# Tuning a nanobody against a RidA family protein

The target is a member of the RidA protein family. The site combines a helical face with a second helix and neighbouring loops, offering a mix of hydrophobic, polar and charged side chains.

Target sequence: MAKQIIKTEQAPKAIGPYSQAVKVDNLLFISGQIPVHPTTNSIPITIEEQTHQVMINIEAILLEAQLNWDNVIKSTIYLTDMNDFTKVNDIYASYFSSFYPARECVQVVALPKNVSVEISVIASEEK

Starting nanobody (VHH): QLQLVESGGGLVQAGGSMRLSCAASGTLDIYFMGWHRQAPGKQRELVAKISDRGIQYDDSVKGRFTISRDNTKNTVYLQMNSLKVEDTAVYYCAALAYSGVYKRYWGQGTQVTVSS

Co-folded model of the target and the binder:
Amino acid sequence: MAKQIIKTEQAPKAIGPYSQAVKVDNLLFISGQIPVHPTTNSIPITIEEQTHQVMINIEAILLEAQLNWDNVIKSTIYLTDMNDFTKVNDIYASYFSSFYPARECVQVVALPKNVSVEISVIASEEK
Amino acid sequence: QLQLVESGGGLVQAGGSMRLSCAASGTLDIYFMGWHRQAPGKQRELVAKISDRGIQYDDSVKGRFTISRDNTKNTVYLQMNSLKVEDTAVYYCAALAYSGVYKRYWGQGTQVTVSS
């Protein structure tokens, strides 16, 4: 099985020893996305704005792999404050239509660039 | 600020058709527009959305509903064919727009009632 690197300018560039996403067979593994804008490098202030930016970054990577939200089978949500869960959950849910993926949500001490939310996903060409 | 003005809606018999439209006005860059619906006692759920990057439909409406957009205007349409009683809901236009940050905007909603 050959792995394929998925890369797009419409999500933040990989600036370390990782790929934006790696595809093996029918599975796409997307690195954790933080709420950095891919062109301006800005980080929104509010948790709602941050969550939208994360979801848009993930969507850009999904689309580069010719997939969409219906292909996502697993999501991992990292928060620095679990009190943000309801706001994050409401925005997150609005990107899915028919199915929600398997999911975990955990609170961590810190995230890169002092952001409040990070999300990684696994997607599949098959449902 | 972005304002969303919906039109359409009303009462229709099962098997019938209806077209909703939503016009966006304002100075923001629109990333996507779409429709959500909320049936009595249920949460609001995505029905369809359209952007420069593609179209997404809920499985329950695929093949019956078509979302489209006027290329020179910020207007989105939802053509609903072969309507079923379970399509009865308040339909909300939604947009995600950018002005340094992404924010979501909602219309006021329009009732669609499908009678048997």
């Amino acid at each position: 099985m050959a792995k394929q690197i998925i890369k797009t300018e419409q999500a933040p560039k990989a600036i370390g020893p990782y790929s934006q996403a790696v595809k093996v067979d029918n599975l796409l593994f997307i690195s954790g996305q933080i709420p950095v804008h891919p062109t301006t490098n800005s980080i929104p202030i509010t948790i709602e704005e941050q969550t939208h930016q994360v979801m848009i970054n993930i969507e850009a990577i999904l689309l580069e792999a010719q997939l969409n939200w219906d292909n996502v089978i697993k999501s991992t949500i990292y928060l620095t404050d679990m009190n943000d869960f309801t706001k994050v959950n409401d925005i997150y849910a609005s990107y899915f239509s028919s199915f929600y993926p398997a999911r975990e949500c955990v609170q961590v001490v810190a995230l890169p660039k002092n952001v409040s939310v990070e999300i990684s996903v696994i997607a599949s060409e098959e449902k | 600020q972005l304002q969303l003005v919906e039109s359409g809606g009303g009462l229709v018999q099962a098997g019938g058709s209806m077209r909703l439209s939503c016009a966006a006005s304002g100075t923001l860059d629109i990333y996507f527009m779409g429709w959500h619906r909320q049936a009595p006692g249920k949460q609001r759920e995505l029905v369809a959305k359209i952007s420069d990057r593609g179209i997404q439909y809920d499985d329950s409406v695929k093949g019956r509903f078509t979302i489209s957009r006027d290329n020179t205007k910020n207007t989105v349409y939802l053509q609903m064919n072969s309507l079923k009683v379970e399509d009865t809901a308040v339909y909300y236009c939604a947009a995600l727009a950018y002005s340094g940050v992404y924010k979501r905007y909602w219309g006021q909603g329009t009732q669609v009632t499908v009678s048997s």

Nothing here has been measured: both the structures and the effects of mutations are computed predictions. Numbering is sequential along each chain and follows no antibody scheme. Mutations are always in the nanobody, and each mutant is compared with its parent, the best design so far.

At the start, CDR3 lies against target H37, P44, E49, H52, Q53 and I56. CDR2 and nearby framework residues meet target L63 and the stretch from Y95 to S98, while nanobody K49 forms a salt bridge with target E59.

## CDR2 beside target L63

R53G leaves predicted binding about the same. The arginine hydrogen-bonds to target Q10 and rests on L63, whereas glycine only grazes L63. Those contacts appear to add little on balance. The starting design remains the parent.

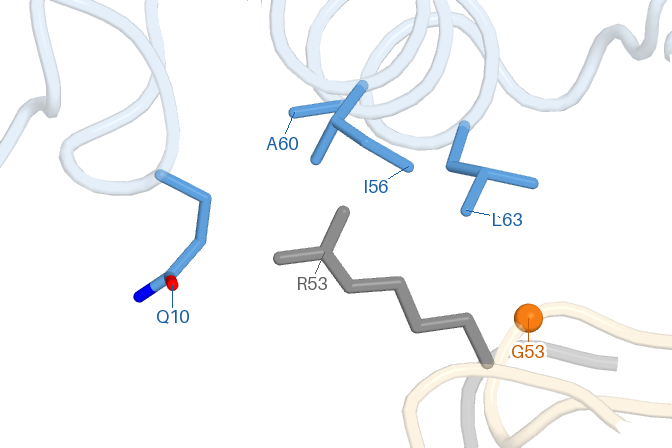
R53G near target Q10, I56, A60 and L63, with the old side chain in gray, the new in orange and target residues in blue. Throughout, dashed lines are the polar contacts of just the one model drawn; the description keeps to bonds found in a majority of the models.

## CDR3 and CDR1 on the helical face

L96H/Y98S is predicted to diminish binding sharply. In the parent, the leucine sits against target H52 and I56 and the tyrosine against H37, but the mutant has no reliable docked position. Making one contact polar and shrinking the other plausibly costs packing, although their shares cannot be separated.

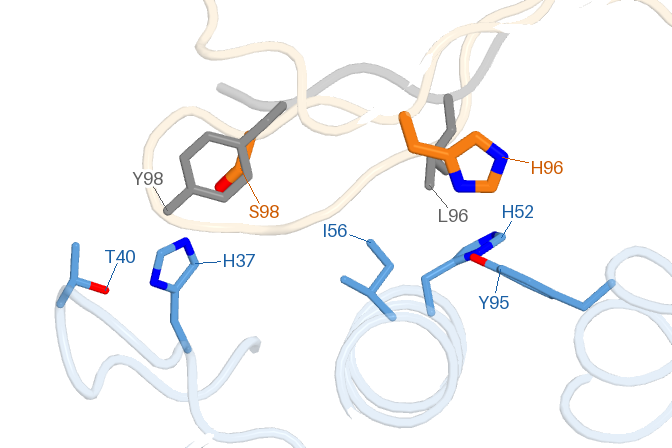
L96H/Y98S with target H37, H52, I56 and Y95.

Y102Q/K103H is far inferior by the score. Nanobody Y102 covers target Q53 and I56, while K103 only brushes target E49. The mutant cannot be placed with confidence. Losing the ring is the likelier cause, judging from the parent's contacts alone.

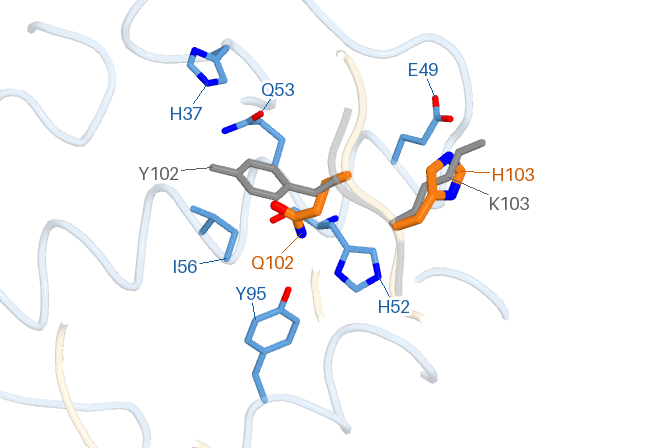
Y102Q/K103H laid onto the parent's pose, near target E49, H52, Q53 and I56.

Y102F/R104M is predicted to boost binding, and it becomes the parent. Phenylalanine keeps the contacts with target Q53 and I56. Methionine stays against target H52 but gives up arginine's hydrogen bond to S94. Elsewhere, nanobody L46 gains contact with target F96, nanobody Y98 gains a hydrogen bond to target H37, and nanobody Y31 loses its bond to target E59. This patch may prefer less polar side chains, which shed water more easily on burial, but neither mutation can be credited alone.

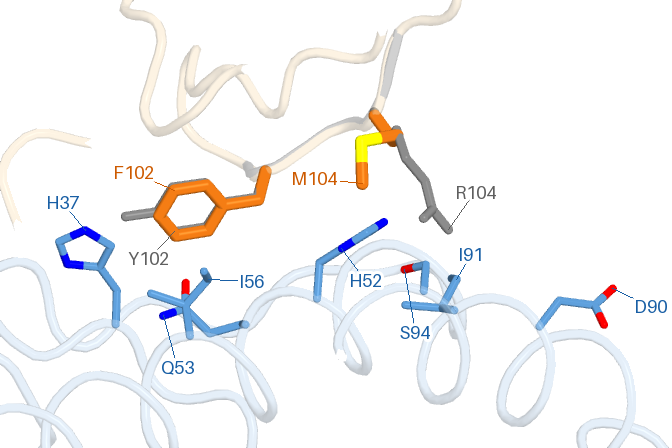
Y102F/R104M with target H52, Q53, I56 and S94.

M104T greatly diminishes predicted binding. Methionine leans on target H52, and with threonine no convincing complex emerges. This single change shows that the position matters, perhaps because a short, branched, polar side chain cannot cover the histidine ring as a long flexible one does.

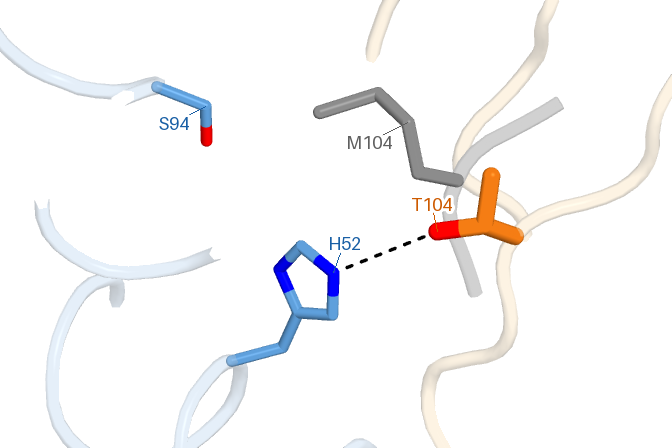
M104T beside target H52 and S94.

By the score, V101F/F102R is much inferior to the parent. The valine nestles against target P44 and E49, and the phenylalanine against Q53 and I56. The mutant's placement is uncertain, so crowding at 101 and a charge beside hydrophobic target I56 are only possible explanations.

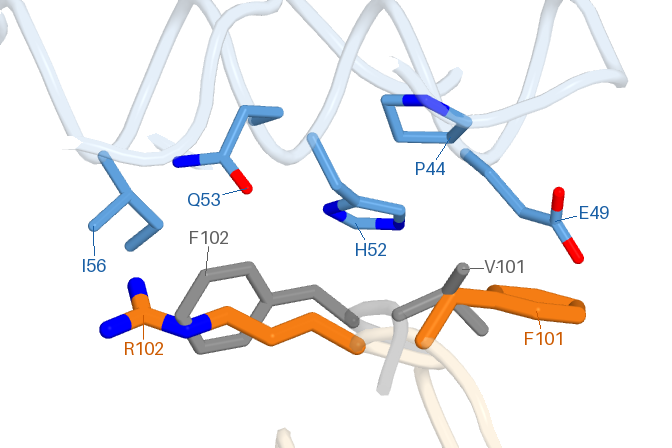
V101F/F102R laid onto the parent's pose, near target P44, E49, Q53 and I56.

F32I/V101W is expected to diminish binding severely. Nanobody F32, in CDR1, lies against target Y95, and V101 against target P44 and E49. Again there is no dependable pose. Both mutants with a large ring at 101 fare badly, suggesting limited room, but each carries a second mutation.

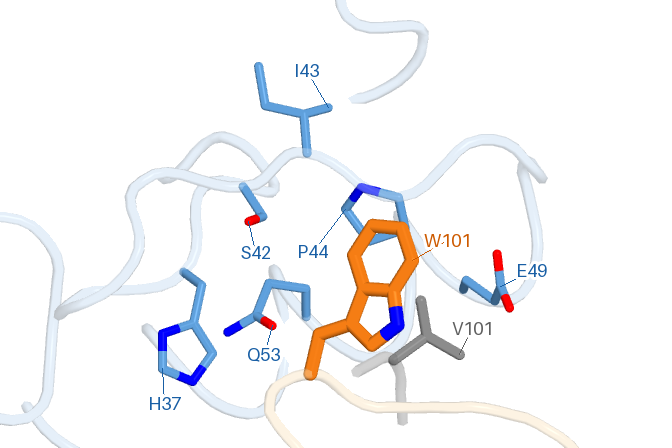
V101W among target H37, P44, E49 and Q53.

F32D/F102W also comes out far inferior by the score. Tryptophan keeps target Q53 and I56, reaches H52 and adds a hydrogen bond to Q53. Aspartate, however, loses the contact with target Y95 and finds no stable replacement. Nanobody Y31 regains its bond to target E59, while nanobody L46 leaves target F96. The lost ring at 32 may outweigh the added contacts, or tryptophan may itself fit poorly. The parent is still Y102F/R104M.

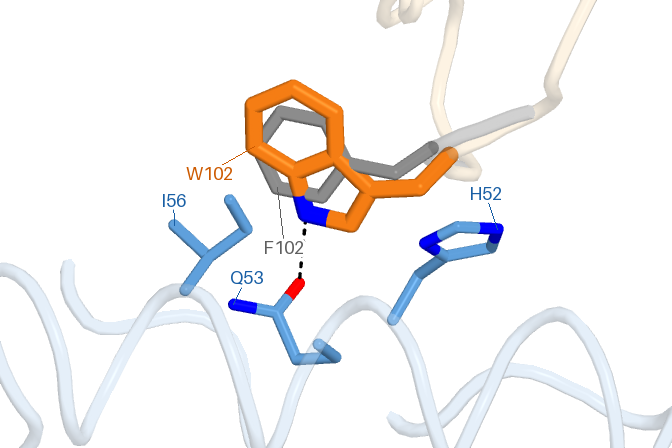
F102W with target H52, Q53 and I56.

## Around CDR2 and the target loops

Y57V is superior by the score and is carried forward. Tyrosine only skims target D70, S97 and S98, and valine skims just D70. The larger changes are next door. Nanobody Q56 trades a hydrogen bond to target S97 for one to D70, nanobody D58 gains bonds to target S97 and S98, and nanobody D59 loses its bonds to target S98. The benefit is probably indirect, with the smaller residue letting this segment settle differently.

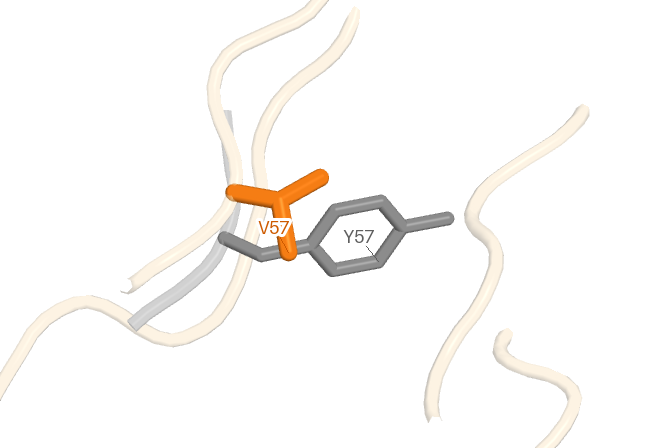
Y57V, with no target residue close enough to be drawn.

Q56L is predicted to diminish binding greatly. Glutamine hydrogen-bonds to target D70 and the backbone of Y95. Leucine touches target N68 and D70, but its side chain can make neither bond. Nanobody D58 also loses its bond to target S97, although the backbone of nanobody D59 regains one to target S98. Hydrocarbon seems a poor substitute for an amide in this polar spot.

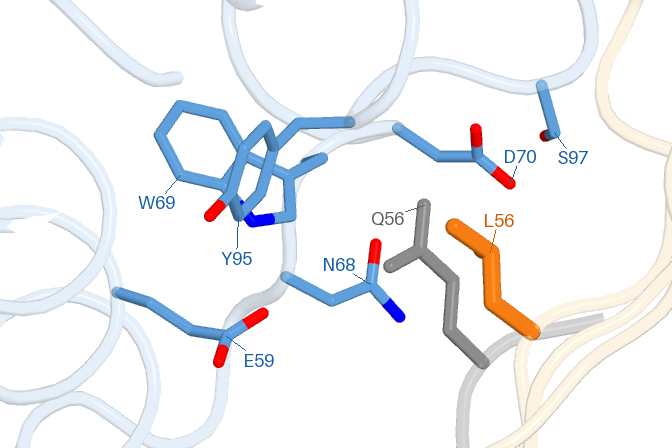
Q56L with target N68, D70, Y95 and S97.

With R53L/F102Y, the design is far inferior by the score. Leucine still contacts target L63, and tyrosine still covers Q53 and I56, so the local contacts do not explain the drop. Farther away, the bonds from nanobody Q56 to target D70 and from nanobody D58 to target S97 disappear. The tolerance of R53G casts suspicion on the restored hydroxyl at 102, but leucine could carry its own cost.

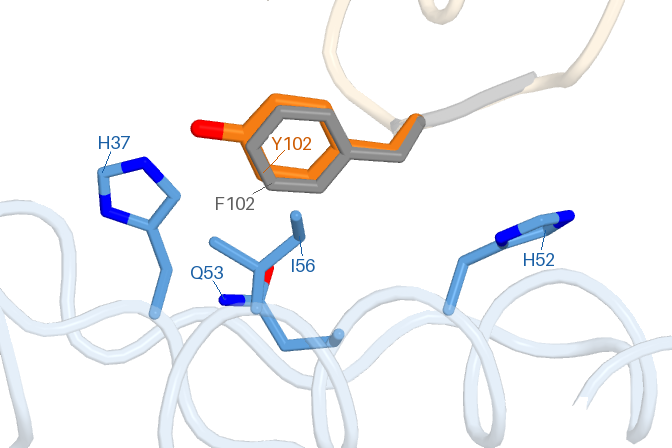
F102Y near target H37, H52, Q53 and I56.

Y31E/D58K boosts predicted binding and gives the new parent. Glutamate barely reaches target I56, where tyrosine sat against it. Lysine contacts target S97 and hydrogen-bonds to its backbone, replacing aspartate's bonds to S97 and S98. Nanobody Q56 switches its bond from target D70 back to S97, and nanobody D59 settles on target S98, bonding through its own backbone. A positive charge may suit a region near acidic target D70, but the two mutations are not tested separately.

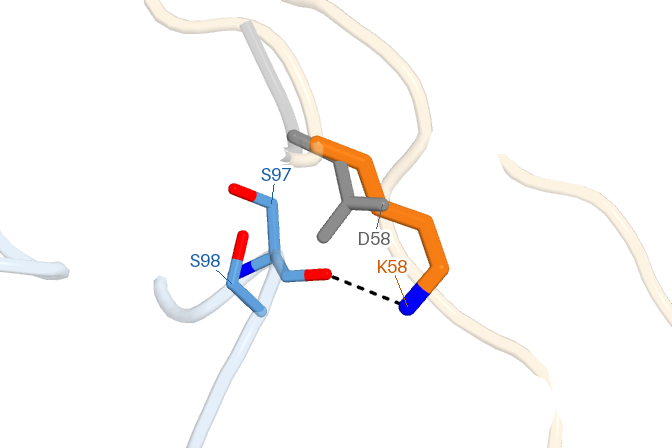
D58K beside target S97 and S98.

Q56N is much inferior by the score. Glutamine rests on target N68 and hydrogen-bonds to S97 and the Y95 backbone, whereas asparagine makes only glancing contact with N68, D70 and S97. The amide is the same but the side chain is one carbon shorter, which points to reach as a requirement.

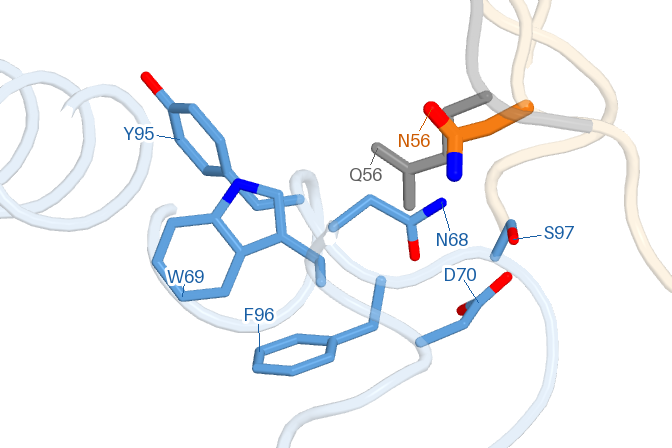
Q56N among target N68, D70, Y95 and S97.

For F32K/Q56F, modelled binding is steeply diminished. The mutations remove the ring that meets target I56 and Y95 and the amide that bonds to Y95 and S97, and no trustworthy pose results. Either a charge on a hydrophobic patch or a ring in a polar site could be responsible.

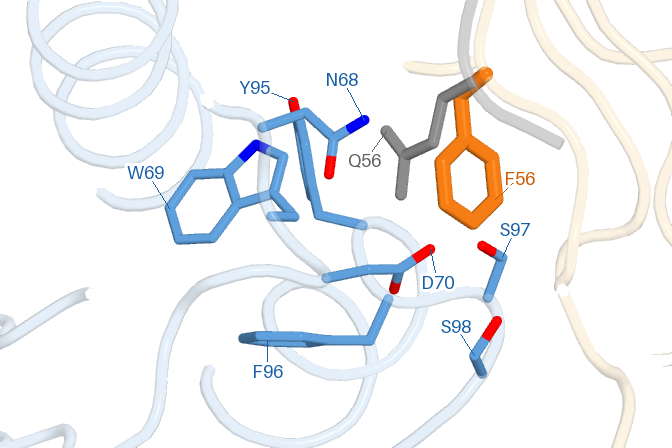
Q56F laid onto the parent's pose, near target N68, D70, Y95 and S97.

R53L/Q56R is likewise predicted to diminish binding heavily. In the parent, position 53 touches target L63 and position 56 bonds to target Y95 and S97. The mutant does not dock reliably. Arginine can donate hydrogen bonds, but its length and charge may not fit at 56, and R53L may contribute too.

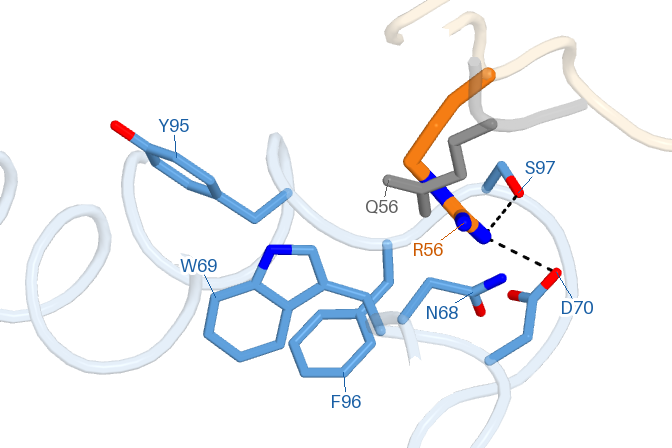
Q56R with target N68, D70, Y95 and S97.

## CDR3 at target H52

M104N is far inferior to the parent by the score. Asparagine touches target H52 just as methionine does, so the contacts alone do not explain the result. Together with M104T, it suggests that short polar side chains serve poorly here.

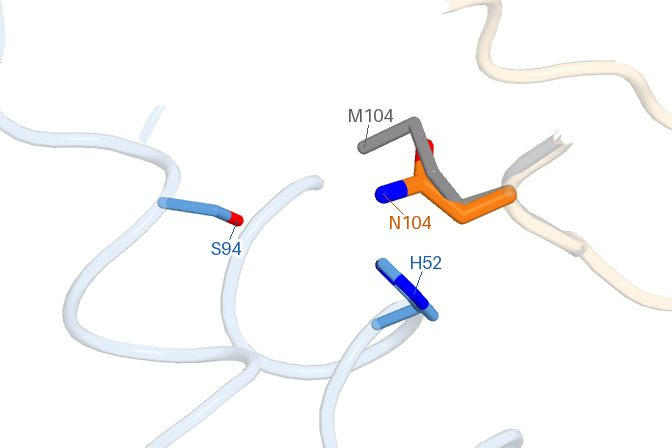
M104N beside target H52 and S94.

## The interface as a whole

The best design carries Y31E/Y57V/D58K/Y102F/R104M. It is far superior to the start by the score, and its interface is predicted with confidence.

Final nanobody: QLQLVESGGGLVQAGGSMRLSCAASGTLDIEFMGWHRQAPGKQRELVAKISDRGIQVKDSVKGRFTISRDNTKNTVYLQMNSLKVEDTAVYYCAALAYSGVFKMYWGQGTQVTVSS

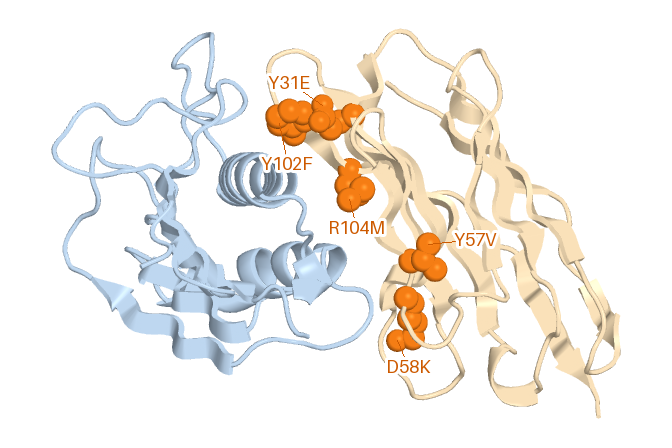
The final complex, with the target in pale blue, the nanobody in pale orange and side chains that differ from the start as orange spheres.

The predictions favor largely nonpolar cover over target H52, Q53, I56 and Y95, supplied by nanobody F32, L96, F102 and M104. The evidence is most direct for a long side chain at 104, since the others change only in pairs. Nanobody Y98 and V101 flank this patch. The salt bridge from nanobody K49 to target E59 persists but is untested.

At the target loops, the predictions favor glutamine at nanobody 56, whose amide reaches target S97 and the Y95 backbone. They also favor valine at 57, and K58 in combination with E31. Nanobody R53 can give way to glycine with little effect, at least in the starting design.

They argue against shortening Q56 or making it hydrophobic, and against short polar residues at 104. On the weaker evidence of paired mutations, they also disfavor charges at 32, polar or charged residues at 102, and bulky rings at 101.